The target is the surface antigen domain-containing protein from Hoeflea olei.

Target sequence: MSALTIDDSTTGAITPLSADSEIQSDSTVIRDLVGALGQAGMAEPQPWSNTLTGSAGVIGGVTAVADGARACRQFRTTRHSYDGVGMFEGRVCQRPDGGWDLLNFDRIGA

Starting binder sequence: DNDSFWDFLRKLAKLFKKLEKEIEESEDEEEWEEIIKKYRPEFYNLLSEYFSEEQKKKFMKSFGNYFENLMEKMRKKKKKKKLKN

A model of the two together, with the target as the first chain:
Amino acid sequence: MSALTIDDSTTGAITPLSADSEIQSDSTVIRDLVGALGQAGMAEPQPWSNTLTGSAGVIGGVTAVADGARACRQFRTTRHSYDGVGMFEGRVCQRPDGGWDLLNFDRIGA
Amino acid sequence: DNDSFWDFLRKLAKLFKKLEKEIEESEDEEEWEEIIKKYRPEFYNLLSEYFSEEQKKKFMKSFGNYFENLMEKMRKKKKKKKLKN
Repeated sequence: MSALTIDDSTTGAITPLSADSEIQSDSTVIRDLVGALGQAGMAEPQPWSNTLTGSAGVIGGVTAVADGARACRQFRTTRHSYDGVGMFEGRVCQRPDGGWDLLNFDRIGA
Repeated sequence: DNDSFWDFLRKLAKLFKKLEKEIEESEDEEEWEEIIKKYRPEFYNLLSEYFSEEQKKKFMKSFGNYFENLMEKMRKKKKKKKLKN
């Protein structure tokens, strides 16, 4: 349930709800792009944008990984948003119906 | 393999941070176009190392709205500062 805690600190751990909503929106664009890549597309950087948030970025470092029986892809991306520029990493894994789940989307330090 | 793209992504993020910092520190909107012009060759050189011509076009399309939003953000920030002062 509310395992996530809202923290007012300026460390950037927890942001206002609208900022989290923008990151979530961007992550779905990124999830769908990474999932739709063919093998050639995984070998090259992929620009993305999200007209709903005004964010943009470049996906790179997409690697196929196995997670048990699931086909998964590990990726890294820049995210250029109203809040500034960040780097993120994540993993998407294919569902049996052919869709993709985003297992994580974490900010990383440069 | 992904380590080579990591370095590219890090350099790209660094260039954007430098550009945004210079724009934010500028008090004169007339300087913003000159600042962007100054950084354009560095972006071009970095992109040319990692992108085909088609990918560079895709990058420009993807980042067009971002740049417009960045300029509008900086105008609002500057206007807010004037009202406080």

All structures and effects on binding described here are computed predictions, not laboratory measurements.

What does F63Y do in the binder's third helix, where F63 lies against the target's A56, G57, V58 and H80?

Prediction: The design is expected to be a far weaker binder than its parent, the starting sequence, which is kept. Y63 makes no steady target contact, and binder Q55 loses its hydrogen bond to the backbone of target P45. The site probably cannot accommodate an added hydroxyl.

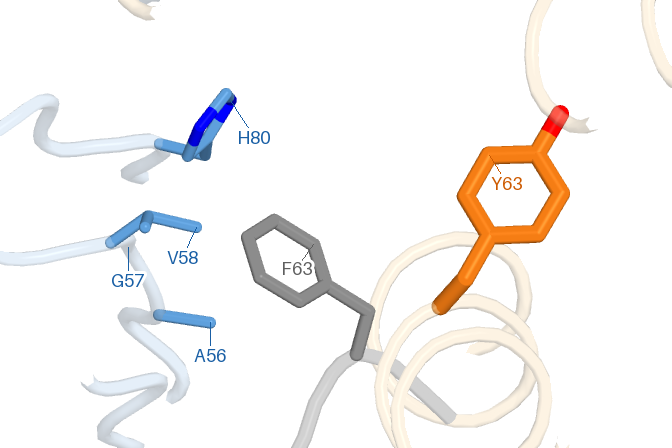
F63Y beside target A56, G57, V58 and H80, with the old side chain gray, the new one orange and target residues blue. In every panel, a dashed line is a polar contact in that particular model; only those that persist from model to model count as bonds in the text.

In the binder's first helix, F5 touches target A43, E44, P45, G60 and G61. How does F5Q fare?

Prediction: The replacement is predicted to be beneficial, and this design becomes the parent. Q5 still touches target E44, P45 and G61, and it hydrogen-bonds to the backbone of A43 and G61. Its amide likely suits this exposed backbone better than a nonpolar ring does.

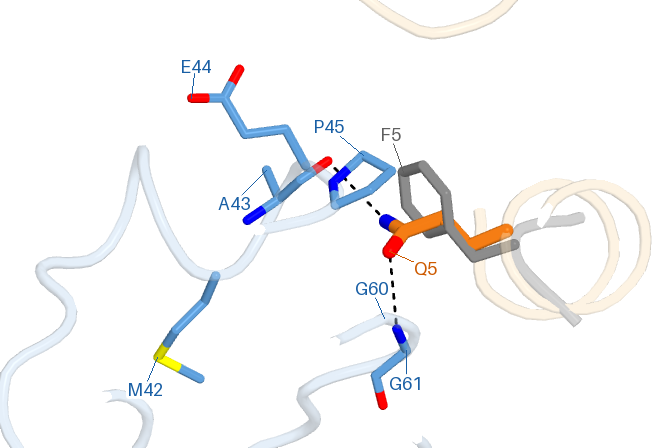
F5Q with target A43, E44, P45, G60 and G61.

Binder K58, in the third helix, hydrogen-bonds to target Q46 and rests on P47. What follows from K58L?

Prediction: Binding is expected to stay about the same, and the parent is retained. L58 keeps the proline contact without the hydrogen bond, which suggests that this bond contributes little.

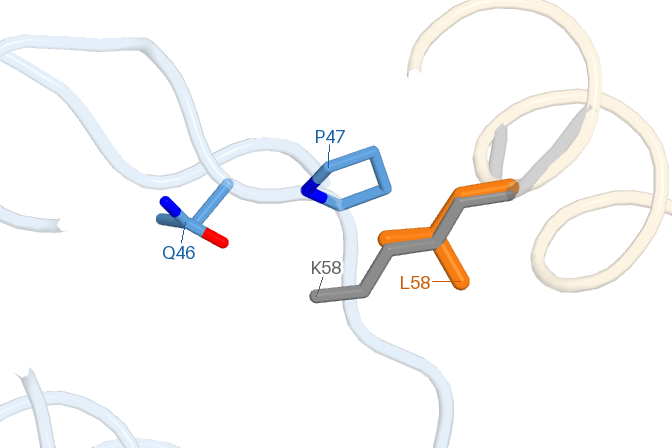
K58L with target Q46 and P47.

What if the same lysine, next to target Q46 and P47, becomes aromatic through K58F?

Prediction: This is a poorer predicted binder and is set aside. F58 spreads over target P47, W48 and S49, and binder N69 reaches target Y82. However, binder Q55 lets go of target E44, and binder F59 of target P47. The bulky ring may gain its contacts at its neighbors' expense.

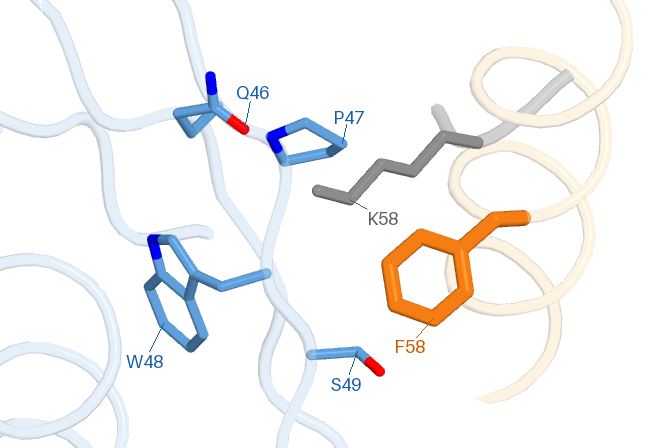
K58F with target Q46, P47, W48 and S49.

How does F63H affect the binder, given that F63 covers target A56, G57, V58 and H80?

Prediction: It is predicted to be strongly deleterious, so F63 stays. H63 touches target P47 instead, and the interface rearranges. Binder F8, E20 and Y66 gain contacts, while binder K58 loses target Q46 and P47, and binder F59 loses target V58. A smaller, more polar ring seems unable to hold the original patch.

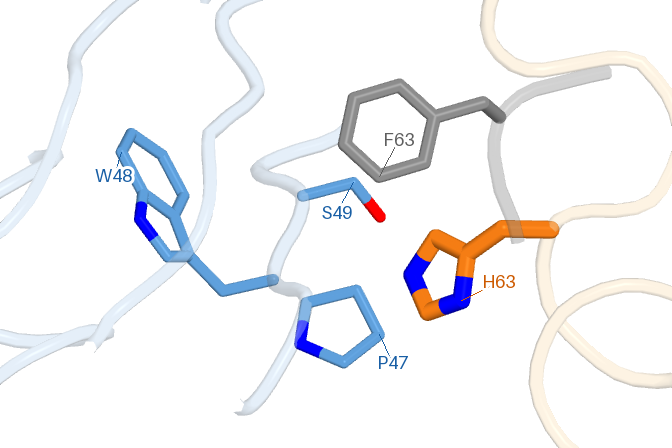
F63H with target P47, W48 and S49, the parent superimposed on the new pose.

Near the start of the first helix, binder N2 touches target G61 and hydrogen-bonds to T63. What is the effect of N2Q?

Prediction: The replacement is predicted to be neutral and is not adopted. Q2 makes the same contacts, so the longer amide apparently does the same job.

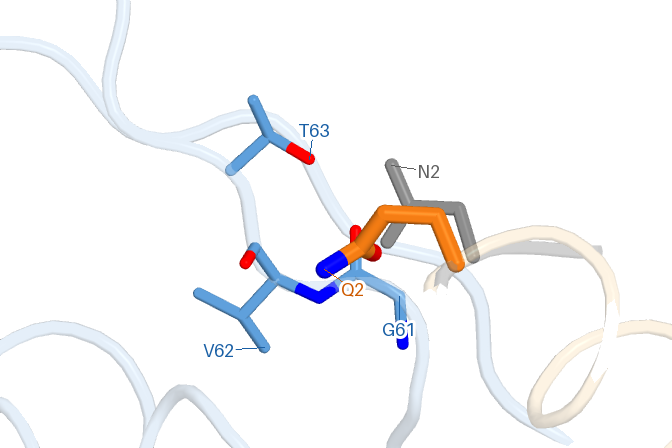
N2Q with target G61, V62 and T63.

What comes of K73R in the binder's third helix, where K73 leans on target Y82 and hydrogen-bonds to its backbone?

Prediction: The design is a comparable predicted binder, and the parent stands. R73 keeps both interactions and adds a hydrogen bond to the backbone of target S81. That bond may do little more than replace one with water.

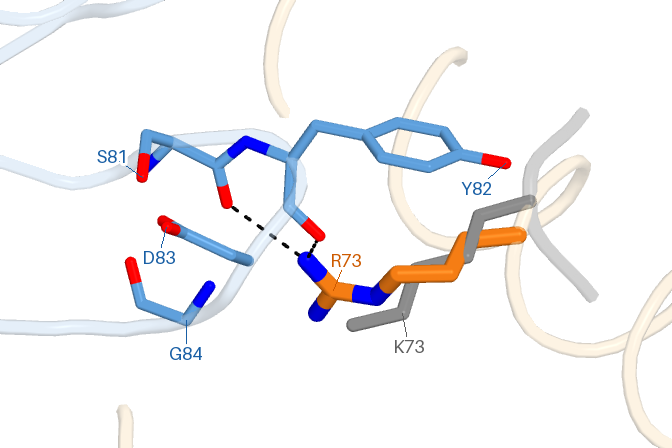
K73R with target S81, Y82, D83 and G84.

Binder F8, in the first helix, sits against target P45. What happens with F8Y?

Prediction: A weaker binder is expected, and F8 is kept. Y8 still meets P45, but binder W6 leaves target M87 and I108 for G61, and binder R10 comes near the like-charged target R76. The hydroxyl may shift how the helix sits. These contacts explain little, though, since similar shifts need not be harmful.

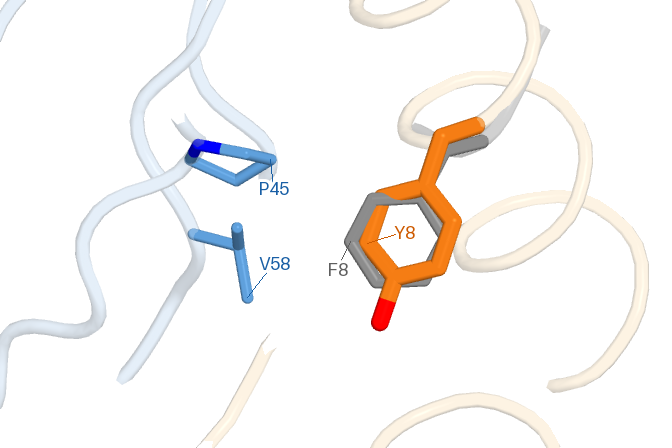
F8Y with target P45 and V58.

In the third helix, binder Y66 contacts target H80. What does removing its hydroxyl through Y66F do?

Prediction: The replacement is predicted to be deleterious and is dropped. F66 touches target H80 and S81, while binder K73 loses its hydrogen bond to the backbone of target Y82. The hydroxyl may suit this polar neighborhood, although it has no evident bonding partner on the target.

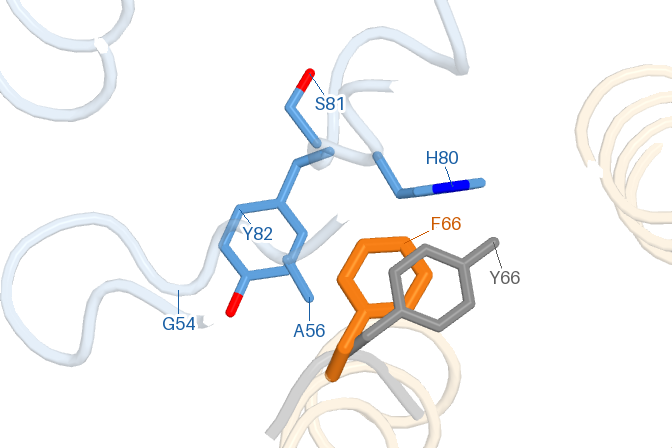
Y66F with target G54, A56, H80, S81 and Y82.

How does the design respond to F63W, which enlarges the binder ring lying on target A56, G57, V58 and H80?

Prediction: It is a much poorer predicted binder, leaving the parent in place. Of that patch, W63 retains only V58, and a new contact between binder E20 and target G84 does not compensate. Together with tyrosine and histidine, this points to a site fitted to phenylalanine's size and nonpolar character.

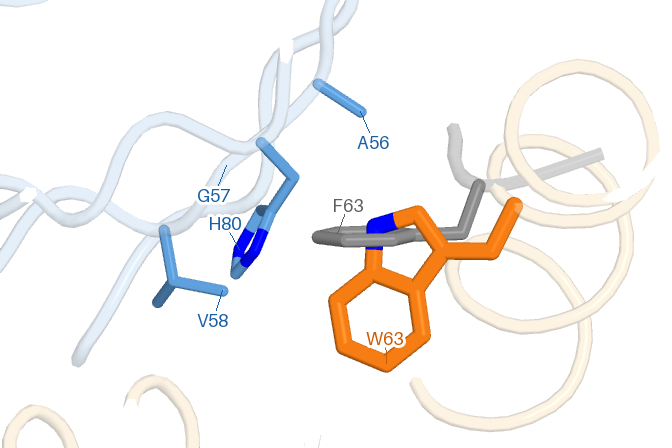
F63W with target A56, G57, V58 and H80.

Binder K76, farther along the third helix, only grazes target Y82. What does K76R change?

Prediction: The effect is predicted to be neutral, and the lysine remains. The arginine likewise just brushes Y82, so the position is probably too peripheral for this exchange of positive side chains to matter.

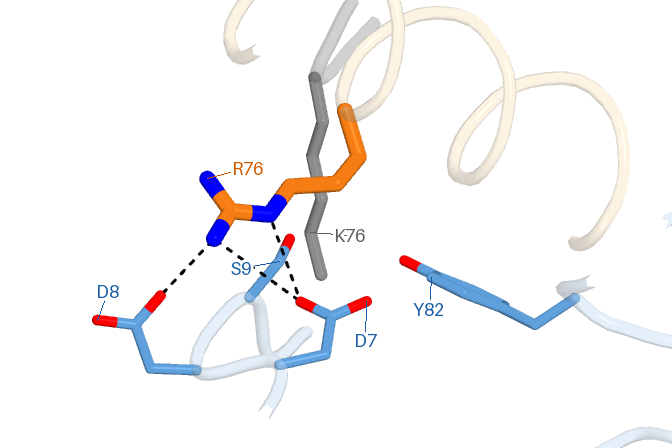
K76R with target D7, D8, S9 and Y82, the parent superimposed on the new pose.

Binder Q55, in the third helix, touches target E44 and hydrogen-bonds to it and to the backbone of P45. How does Q55R compare?

Prediction: The design is expected to bind about as well as the parent, which is kept. R55 forms a salt bridge with target E44, hydrogen-bonds to Q46 and touches P47. One set of polar interactions seems to be traded for another of similar worth.

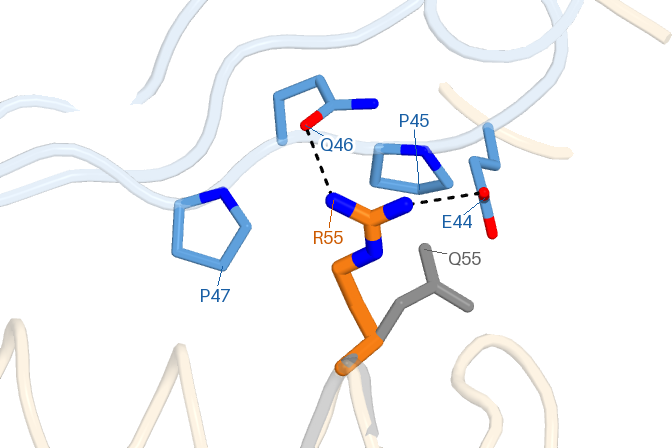
Q55R with target E44, P45, Q46 and P47.

What results from N2V, which replaces the binder asparagine that touches target G61 and hydrogen-bonds to T63?

Prediction: This is a better predicted binder and becomes the parent, carrying F5Q with it. V2 keeps the G61 contact but has no bond to T63. Binder W6 leaves target M87 and I108, touches G61 and hydrogen-bonds to the backbone of G60. A compact nonpolar side chain may let this end of the helix settle better than either amide does.

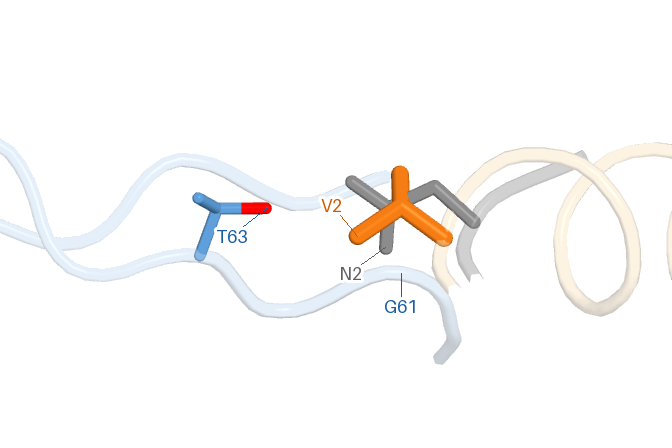
N2V with target G61 and T63.

In the first helix, binder L9 nestles among target V58, I59, G60, R76, T77, T78 and M87. What does L9A do?

Prediction: The design is expected to be a weaker binder, so L9 stays. A9 reaches only V58. Binder W6 moves onto target T77, T78 and M87, giving up its bond to G60, and binder L12 loses target V58. Alanine probably leaves a hollow that the tryptophan fills imperfectly.

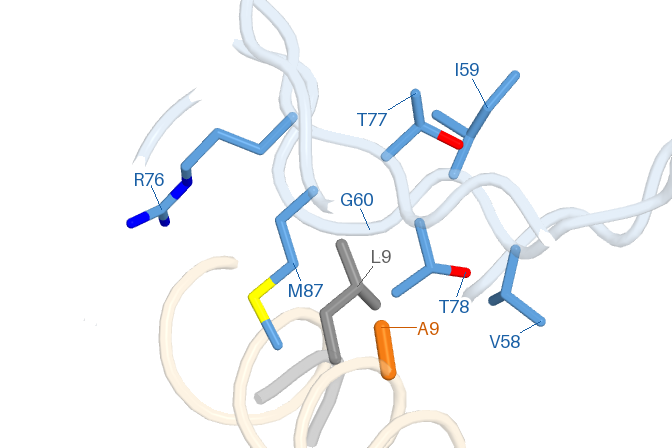
L9A with target V58, I59, G60, R76, T77, T78 and M87.

With V2 now in the parent and binder Y66 still against target H80, how does Y66F fare?

Prediction: It is again predicted to be deleterious and is not kept. F66 touches target H80 and S81 as before, but this time no hydrogen bond is lost elsewhere. The bond from binder K73 therefore cannot account for both results, and the contacts leave the preference for tyrosine unexplained.

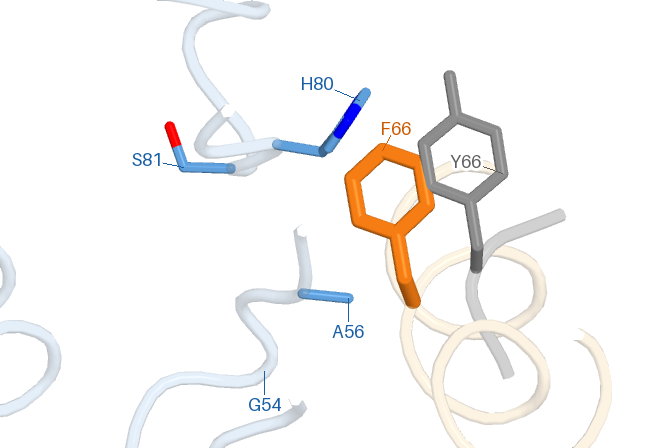
Y66F with target G54, A56, H80 and S81.

What happens when L9Y puts an aromatic ring where the binder's leucine meets target V58 to G60, R76 to T78 and M87?

Prediction: A far weaker binder is expected, and the parent is unchanged. The binder cannot be placed reliably on the target, so no new contacts can be described. Tyrosine is probably too large and polar for a site that leucine fills and alanine underfills.

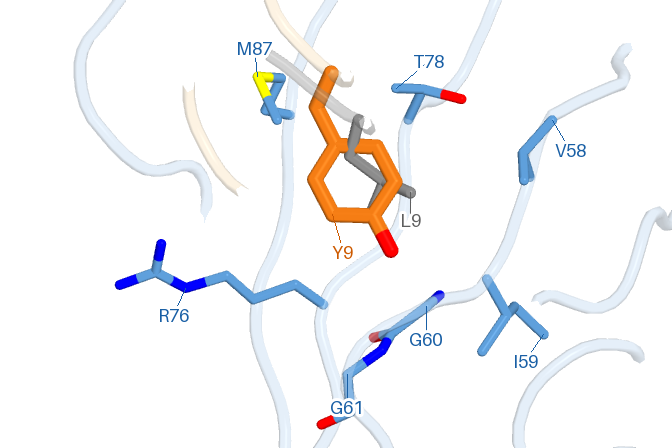
L9Y with target V58, I59, G60, G61, R76, T78 and M87.

The best design overall carries N2V and F5Q. It is a better predicted binder than the starting sequence, and its interface is modelled with confidence.

Final binder sequence: DVDSQWDFLRKLAKLFKKLEKEIEESEDEEEWEEIIKKYRPEFYNLLSEYFSEEQKKKFMKSFGNYFENLMEKMRKKKKKKKLKN

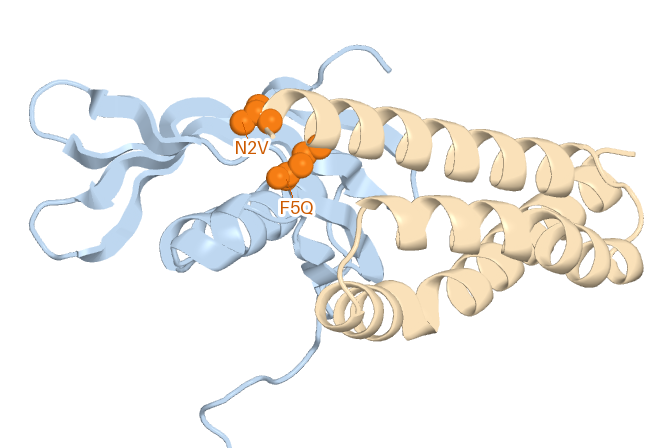
The whole final complex, with the target pale blue, the binder pale orange and the changed side chains, V2 and Q5, as orange spheres.

What does this target want from a binder?

The predictions favor closely fitted nonpolar side chains around target V58, above all binder L9 and F63. Position 9 does best with leucine, as alanine is predicted to be deleterious and tyrosine much more so. At position 63, tyrosine, histidine and tryptophan all carry large predicted costs. Nearby, the predictions favor phenylalanine at binder position 8, against target P45, and tyrosine at 66, against target H80, so even a hydroxyl should not be added or removed casually.

Near target G61, they favor valine at binder position 2 and glutamine at 5, whose amide can bond to the target's backbone. Binder positions 55, 73 and 76 accept arginine without predicted gain, and 58 accepts leucine but does worse with phenylalanine. Extra contacts at these positions bring no predicted advantage in themselves, and bulk that unsettles neighboring side chains is best avoided.